Interviewer: The binder covers a mostly helical face of a pyrin domain-containing protein from Pomacentridae, where hydrophobic side chains lie among charged ones.

The target is: MTTPKEILLRTLEELGKEEFDKFKWYLNQEGVLEDFKSIPKSRLEDANRVNTVDQMVQINGTTNAIKVTEKVLMKMNKIELVRKISRTIKECTGK

The starting nanobody is: QVQLQESGGGLVQAGDSLRLSCAASGRTSDILEIGWFRQAPGKEREFVAGIYWYGDNTHYADFVKGRFTISRDNVKNTVYLQMNSLKPEDTAVYYCAAGLLGEDNFDDDGDGYWGQGTQVTVSS

Backbone model:
Amino acid sequence: MTTPKEILLRTLEELGKEEFDKFKWYLNQEGVLEDFKSIPKSRLEDANRVNTVDQMVQINGTTNAIKVTEKVLMKMNKIELVRKISRTIKECTGK
Amino acid sequence: QVQLQESGGGLVQAGDSLRLSCAASGRTSDILEIGWFRQAPGKEREFVAGIYWYGDNTHYADFVKGRFTISRDNVKNTVYLQMNSLKPEDTAVYYCAAGLLGEDNFDDDGDGYWGQGTQVTVSS
């Protein structure tokens, strides 16, 4: 069974270096994520993908970390990754 | 949590246009995507068009290419389906549905949030 952190990690591993840096930039932006907490730059600046997943879960919780990831990817026009997350959730829930 | 209300259906002639509206209310910040689906009598519900709540991404079922356009008004939290060059085979009940953040999208088993539907009838 794929865990939420594994879903997030697989997703971030699909991003190249510049895309991952942009993803972290979005995580730090106030007001962009609306109902979700921004992550301070000091926690992200040198974070690799595993560290970033851990920060998202620590700051926003597991369920919200997935929502934040989808929202940021939509803003980055990474729609195929958003669809992949949705498919993985469907497979894990059996719905 | 999220409520959807369709409007704009009706009886039209082949070749006519209609514009459907899907007004979203409630916890709209949870919306990932709004999609339009349709269901003719005795058939399964089928996807028509979708638009992501954030960003500018739209997508369409192959059968509607060039005839239908989906759009969004971010101020009114409303999604539109402009249907042009309507054909009798477009006759169906049209539903809007919300796919939510952190969930699978558009499930036929009623796991998504669906409007009540609006009837579109195209006479030849």
């Amino acid at each position: 069974m794929t865990t939420p952190k594994e879903i997030l990690l697989r997703t971030l591993e699909e991003l190249g270096k510049e895309e991952f840096d942009k993803f972290k930039w979005y995580l730090n932006q106030e007001g962009v994520l609306e109902d979700f907490k921004s992550i301070p730059k000091s926690r992200l600046e040198d974070a690799n993908r595993v560290n970033t997943v851990d920060q998202m879960v620590q700051i926003n919780g597991t369920t919200n970390a997935i929502k934040v990831t989808e929202k940021v990817l939509m803003k980055m026009n990474k729609i195929e990754l958003v669809r992949k997350i949705s498919r993985t959730i469907k497979e894990c829930t059996g719905k | 949590q999220v409520q959807l209300q369709e409007s704009g259906g009706g009886l039209v002639q082949a070749g006519d246009s209609l514009r459907l509206s899907c007004a979203a209310s409630g916890r709209t910040s949870d919306i990932l995507e709004i999609g339009w689906f349709r269901q003719a009598p005795g058939k399964e519900r089928e996807f028509v068009a979708g638009i992501y709540w954030y960003g500018d991404n739209t997508h369409y079922a192959d059968f509607v290419k060039g005839r239908f356009t989906i759009s969004r008004d971010n101020v009114k939290n409303t999604v539109y389906l402009q249907m042009n060059s309507l054909k009798p085979e477009d006759t169906a009940v049209y539903y809007c549905a919300a796919g939510l953040l952190g969930e699978d999208n558009f499930d036929d088993d009623g796991d998504g949030y669906w409007g009540q539907g609006t009837q579109v009838t195209v006479s030849s």

What kind of evidence do we have?

Designer: Every structure and binding outcome here is computed rather than measured. Numbering runs sequentially along each chain, without an antibody scheme.

Interviewer: Is the L101F mutant, in CDR3, a poorer binder than the start?

Designer: Yes, it is predicted to be poorer. Leu101 rests against the target's Phe36 and Lys67. With phenylalanine, no reliable pose emerges, so a poor fit for the rigid ring is only a guess.

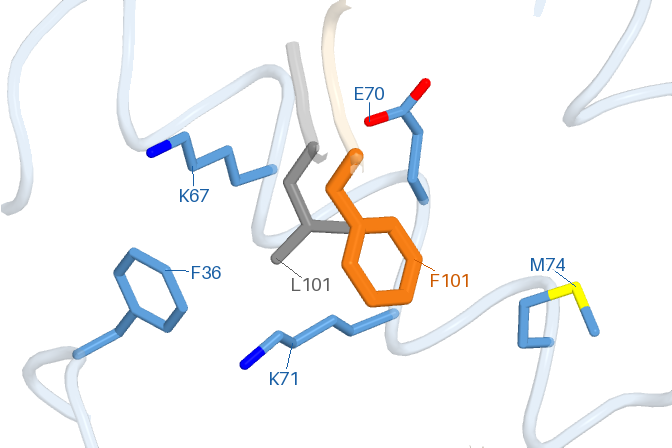
L101F near Phe36 and Lys67, with the old side chain gray, the new one orange and target residues blue. Dashes in these pictures mark polar contacts in a single prediction; the text goes by what most predictions agree on, which may be fewer bonds.

Interviewer: Do Y52L in CDR2 and E103L in CDR3 strengthen the hold?

Designer: No, predicted binding gets much weaker. Tyr52 lies on the target's Met74 and Ile79 and hydrogen-bonds to Arg83, while Glu103 only grazes Ser86 and Ile89. Leucine cannot make that side-chain bond, but the mutant's pose is uncertain and neither substitution is isolated.

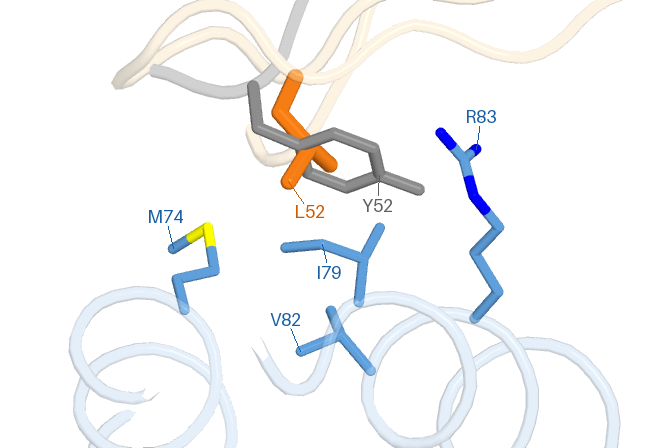
Y52L beside the target's Met74, Ile79 and Arg83.

Interviewer: True or false: S29D in CDR1 with D107P in CDR3 would outperform the start.

Designer: False, it is expected to underperform. Position 29 trades a hydrogen bond to the target's Asp35 for a salt bridge with Lys71, and position 107 loses its faint contact with Lys95. The binder's Arg27 also approaches the target's Lys67, and those like charges may offset the new bridge.

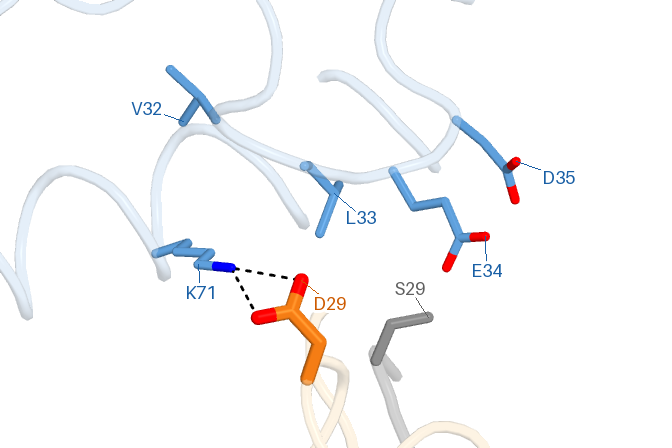
S29D with the target's Asp35 and Lys71.

Interviewer: Is L32G, in CDR1, neutral?

Designer: No, it is predicted to be beneficial and enters the working design. Leu32 contacts the target's Met74 and Val82, whereas glycine just brushes Met74. However, the binder's Tyr54 now reaches Lys75, Leu101 reaches Met74 and Asp104 reaches Ser86. Removing leucine may let the neighbouring loops settle closer.

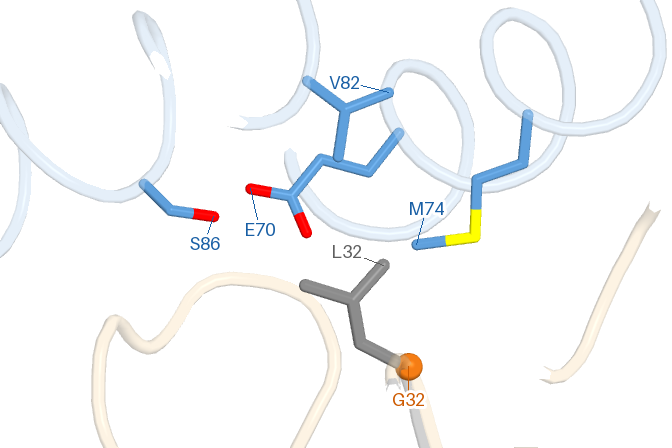
L32G facing the target's Met74 and Val82.

Interviewer: Does D104G, in CDR3, make a poorer binder than the working design?

Designer: No, a better one in the prediction, so it stays. Asp104 touches the target's Ser86 and Lys90, with a backbone hydrogen bond to Lys90. Gly104 and Asn105 instead make backbone bonds to Ser86, and the binder's Phe106 gains Met74 and Val82. Glycine's flexibility plausibly allows this, although Tyr54 and Leu101 each lose a contact.

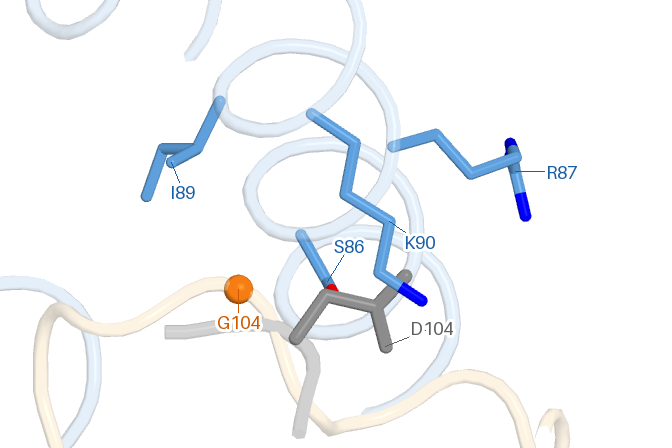
D104G near the target's Ser86 and Lys90.

Interviewer: Does N105P, next door, tighten the grip?

Designer: No, modelled binding weakens. Proline lies against the target's Ser86, Arg87 and Lys90, but it has no backbone NH, and Asn105's bond to Ser86 disappears. The binder's Phe106 also loses Met74, Val82 and its own Ser86 bond, suggesting that proline disturbs this loop arrangement.

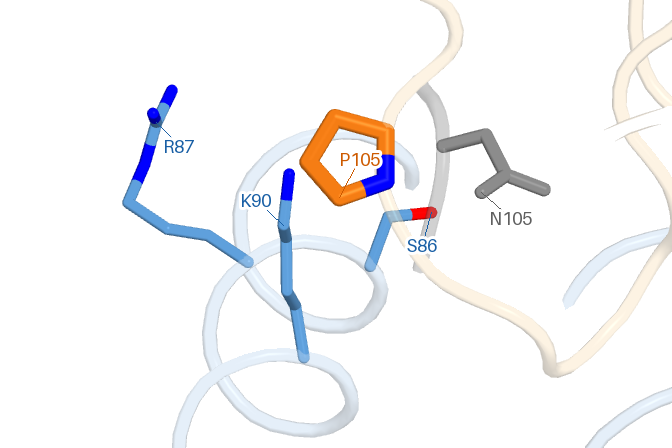
N105P against the target's Ser86, Arg87 and Lys90.

Interviewer: True or false: G102N with F106Y, both in CDR3, would beat the working design.

Designer: False, it is predicted to fall short. Asn102 keeps glycine's backbone bond to the target's Glu70 and adds contact with Ile66 and Lys67. Tyr106 holds none of phenylalanine's contacts with Glu70, Met74, Val82 and Ser86, and the binder's Asp108 loses its salt bridge to Arg83. The added hydroxyl may suit that partly hydrophobic spot poorly.

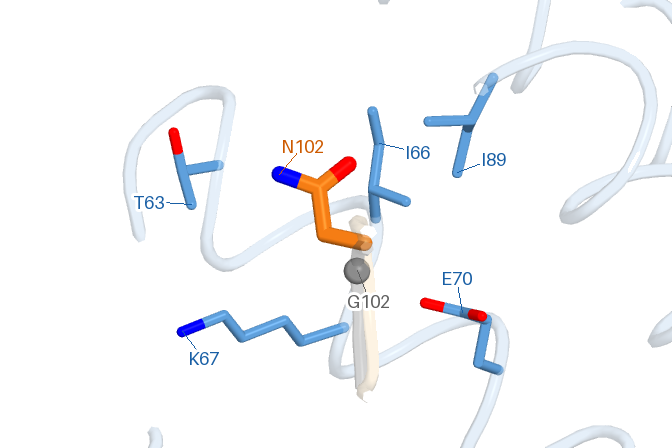
G102N near the target's Ile66, Lys67 and Glu70.

Interviewer: Is L101S with D109Y, also in CDR3, neutral?

Designer: No, it is computed to be very detrimental. Ser101 exchanges packing on the target's Lys67 for a hydrogen bond to Glu70. Tyr109 gives up aspartate's salt bridge to Lys90 and finds no stable partner, while the binder's Asp107 and Asp108 lose their bridges too. Lost packing and lost charge pairing could both matter.

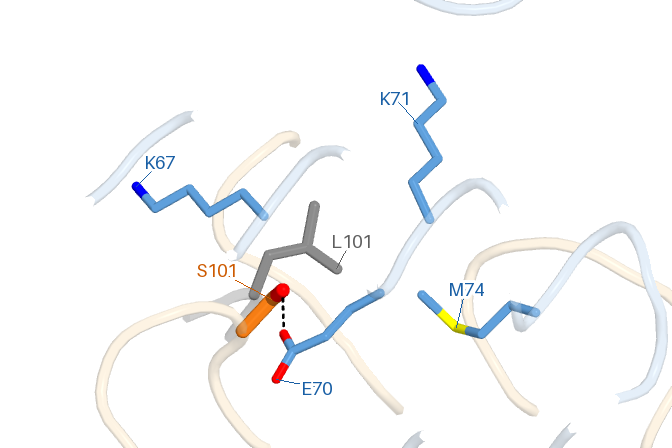
L101S with the target's Lys67 and Glu70.

Interviewer: Is the mutant combining G32K and N105P a poorer binder?

Designer: No, it is predicted to be better, and both substitutions join the working design. Where glycine hardly reaches Met74, Lys32 lays its hydrocarbon stem along the target's Met74 and Val82, forms a salt bridge with Glu70 and hydrogen-bonds to Ser86. Pro105 swaps the backbone bond to Ser86 for packing on Ser86 and Lys90. Proline alone fared worse, so lysine is the likelier contributor, though the two may cooperate.

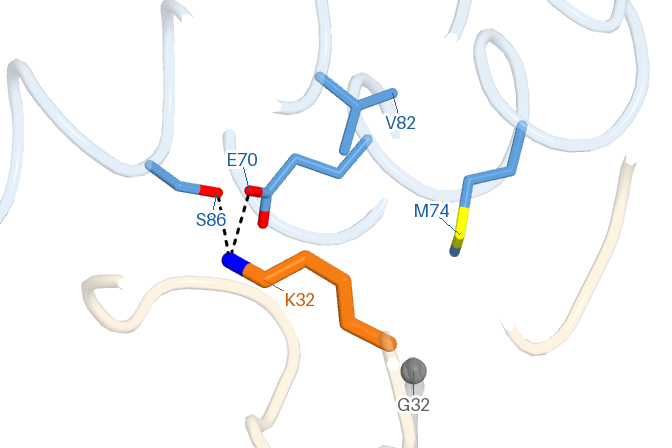
G32K among the target's Glu70, Met74, Val82 and Ser86.

Interviewer: Do G55A in CDR2 and F106L strengthen binding?

Designer: Yes, according to the prediction, and both are kept. Alanine's methyl turns a glancing contact with the target's Met74 into packing. By now Phe106 has no lasting target contact, and neither does leucine. The binder's Pro105 gains Arg87 and Asp109 bridges to Lys90, though Asp56 and Leu101 lose contacts. The credit cannot be divided.

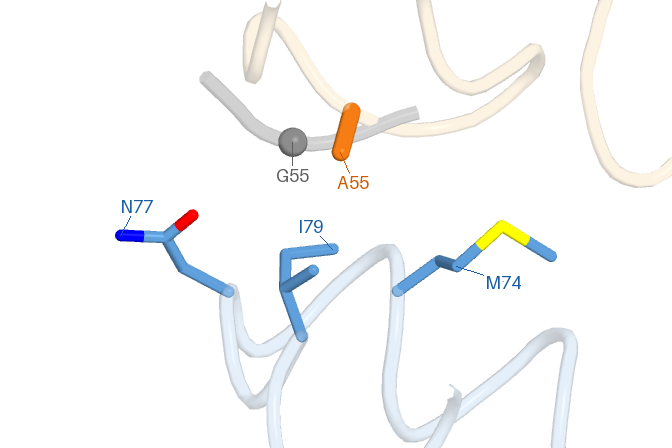
G55A beside the target's Met74 and Asn77.

Interviewer: True or false: L101Q with G104T would outperform the working design.

Designer: False, it is expected to do far worse. Gln101 extends from the target's Lys67 to Lys71 and Met74, and Thr104 presses on Lys90, which glycine only skims. Yet the binder's Ala55 loses Met74, Pro105 loses Arg87 and Asp107 loses its Lys90 bridge. The new contacts seem to come at the expense of more useful ones.

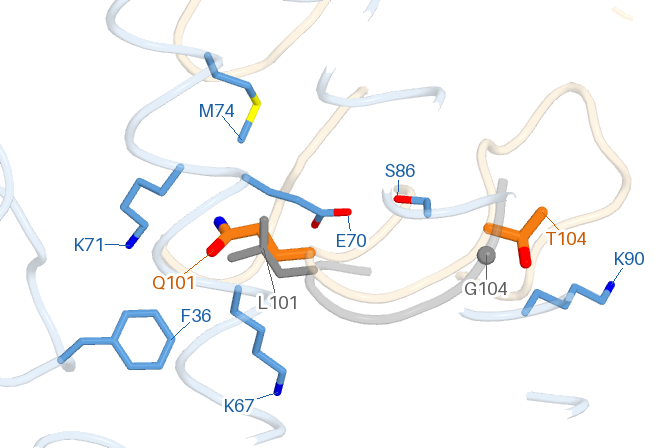
L101Q and G104T near the target's Lys67, Lys71, Met74 and Lys90.

Interviewer: Is Y54R, in CDR2, neutral?

Designer: No, it is predicted to be detrimental. Tyr54 spreads over the target's Lys71, Met74 and Lys75. Arginine only grazes Glu34, and the binder's Ala55 comes off Met74. A ring probably suits the lysines' hydrocarbon stems better than another positive charge does.

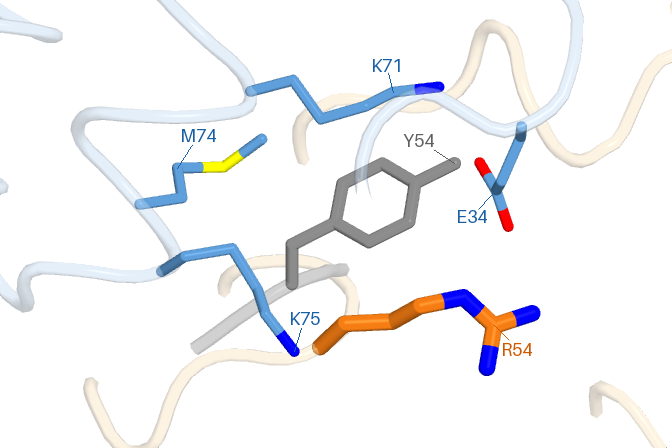
Y54R with the target's Glu34, Lys71, Met74 and Lys75.

Interviewer: Does D30L in CDR1 with G102W make a poorer binder?

Designer: No, an equivalent one as modelled, so the working design stands. Trp102 keeps the backbone bond to the target's Glu70 and covers Thr63, Ile66, Lys67, Ile89 and Thr93. Leu30 forfeits aspartate's salt bridge to Lys67, and the binder's Asp109 loses its bridge to Lys90. Gains and losses may cancel.

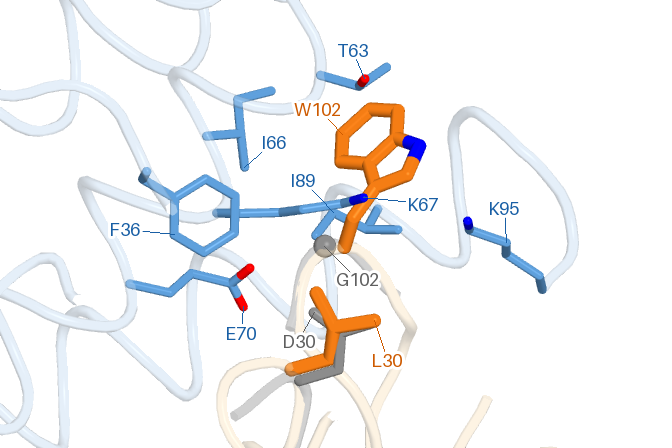
G102W and D30L near the target's Ile66, Lys67, Glu70 and Ile89.

Interviewer: Does G102N alone strengthen the hold?

Designer: No, predicted binding stays roughly where it was, and glycine remains. The backbone bond to the target's Glu70 persists, and added contact with Ile66 and Lys67 brings no clear benefit. That points toward F106Y in the earlier pairing, although the background has changed.

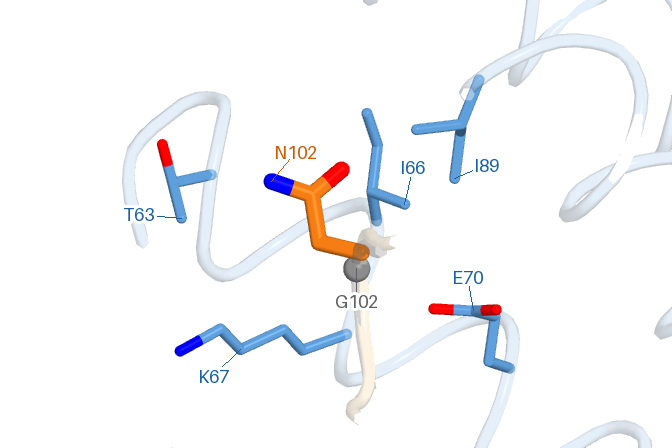
G102N by the target's Ile66, Lys67 and Glu70.

Interviewer: True or false: G104L would beat the working design.

Designer: False, it is predicted to underperform badly. Gly104 lightly touches the target's Ser86, Ile89, Lys90 and Lys95, while leucine yields no dependable pose. Taken with the aspartate and threonine mutants, this suggests the loop needs glycine's small size or flexibility.

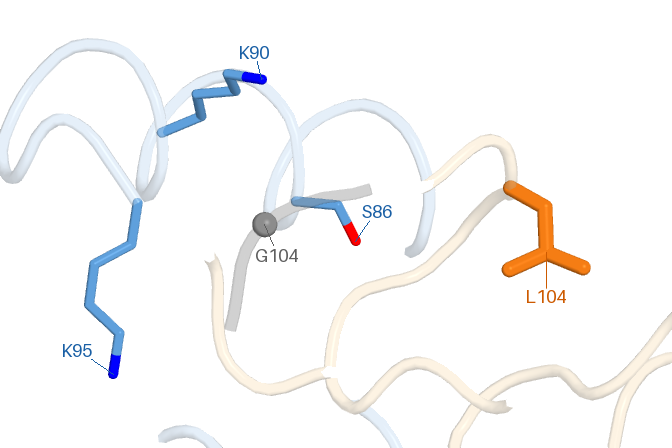
G104L laid onto the earlier design's pose, near the target's Ser86, Lys90 and Lys95.

Interviewer: Is K32R neutral?

Designer: Yes, it is computed to be neutral, and lysine stays. Arginine preserves the bridge to the target's Glu70, the bond to Ser86 and the packing on Met74 and Val82. Either long, positive side chain appears to serve.

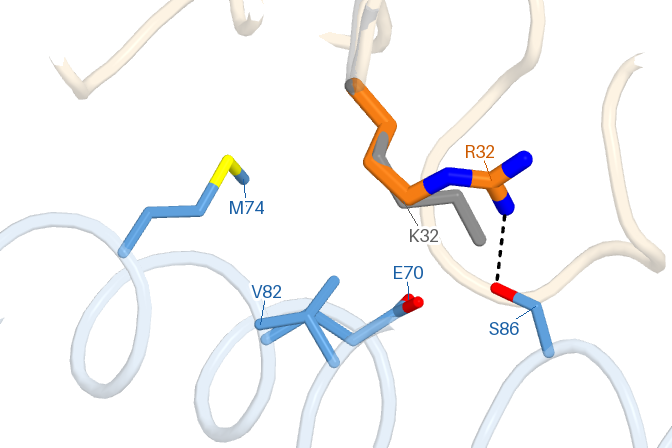
K32R among the target's Glu70, Met74, Val82 and Ser86.

Interviewer: Which design is best overall?

Designer: The one carrying L32K, G55A, D104G, N105P and F106L. It is predicted to bind far better than the start, with a confidently modelled interface.

Its sequence is: QVQLQESGGGLVQAGDSLRLSCAASGRTSDIKEIGWFRQAPGKEREFVAGIYWYADNTHYADFVKGRFTISRDNVKNTVYLQMNSLKPEDTAVYYCAAGLLGEGPLDDDGDGYWGQGTQVTVSS

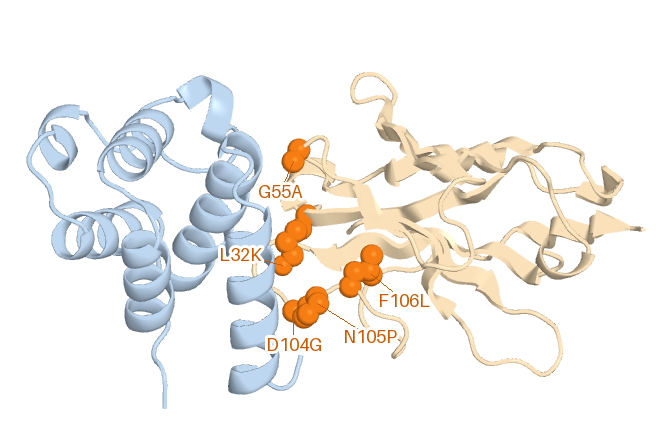
The final complex, with the target pale blue, the binder pale orange and side chains that differ from the start as orange spheres.

Interviewer: What does this target want from a binder?

Designer: The predictions favor covering the target's Met74 and its neighbours with tyrosines at binder positions 52 and 54, probably helped by alanine at 55. At 32, lysine or arginine can cross that hydrophobic patch and pair with Glu70. In CDR3, they favor leucine at 101 against Lys67 and glycine at 104, while 102 bonds through its backbone and tolerates larger residues. Pro105 fits in the Lys32 background, and aspartates at 30, 107 and 109 complement the target's Lys67 and Lys90.

They argue against bulk at 104, positive charge at 54, and aromatic or polar replacements at 101, though the polar ones appear only in pairs. Extra contacts at one position are no reason to keep a substitution that dislodges its neighbours.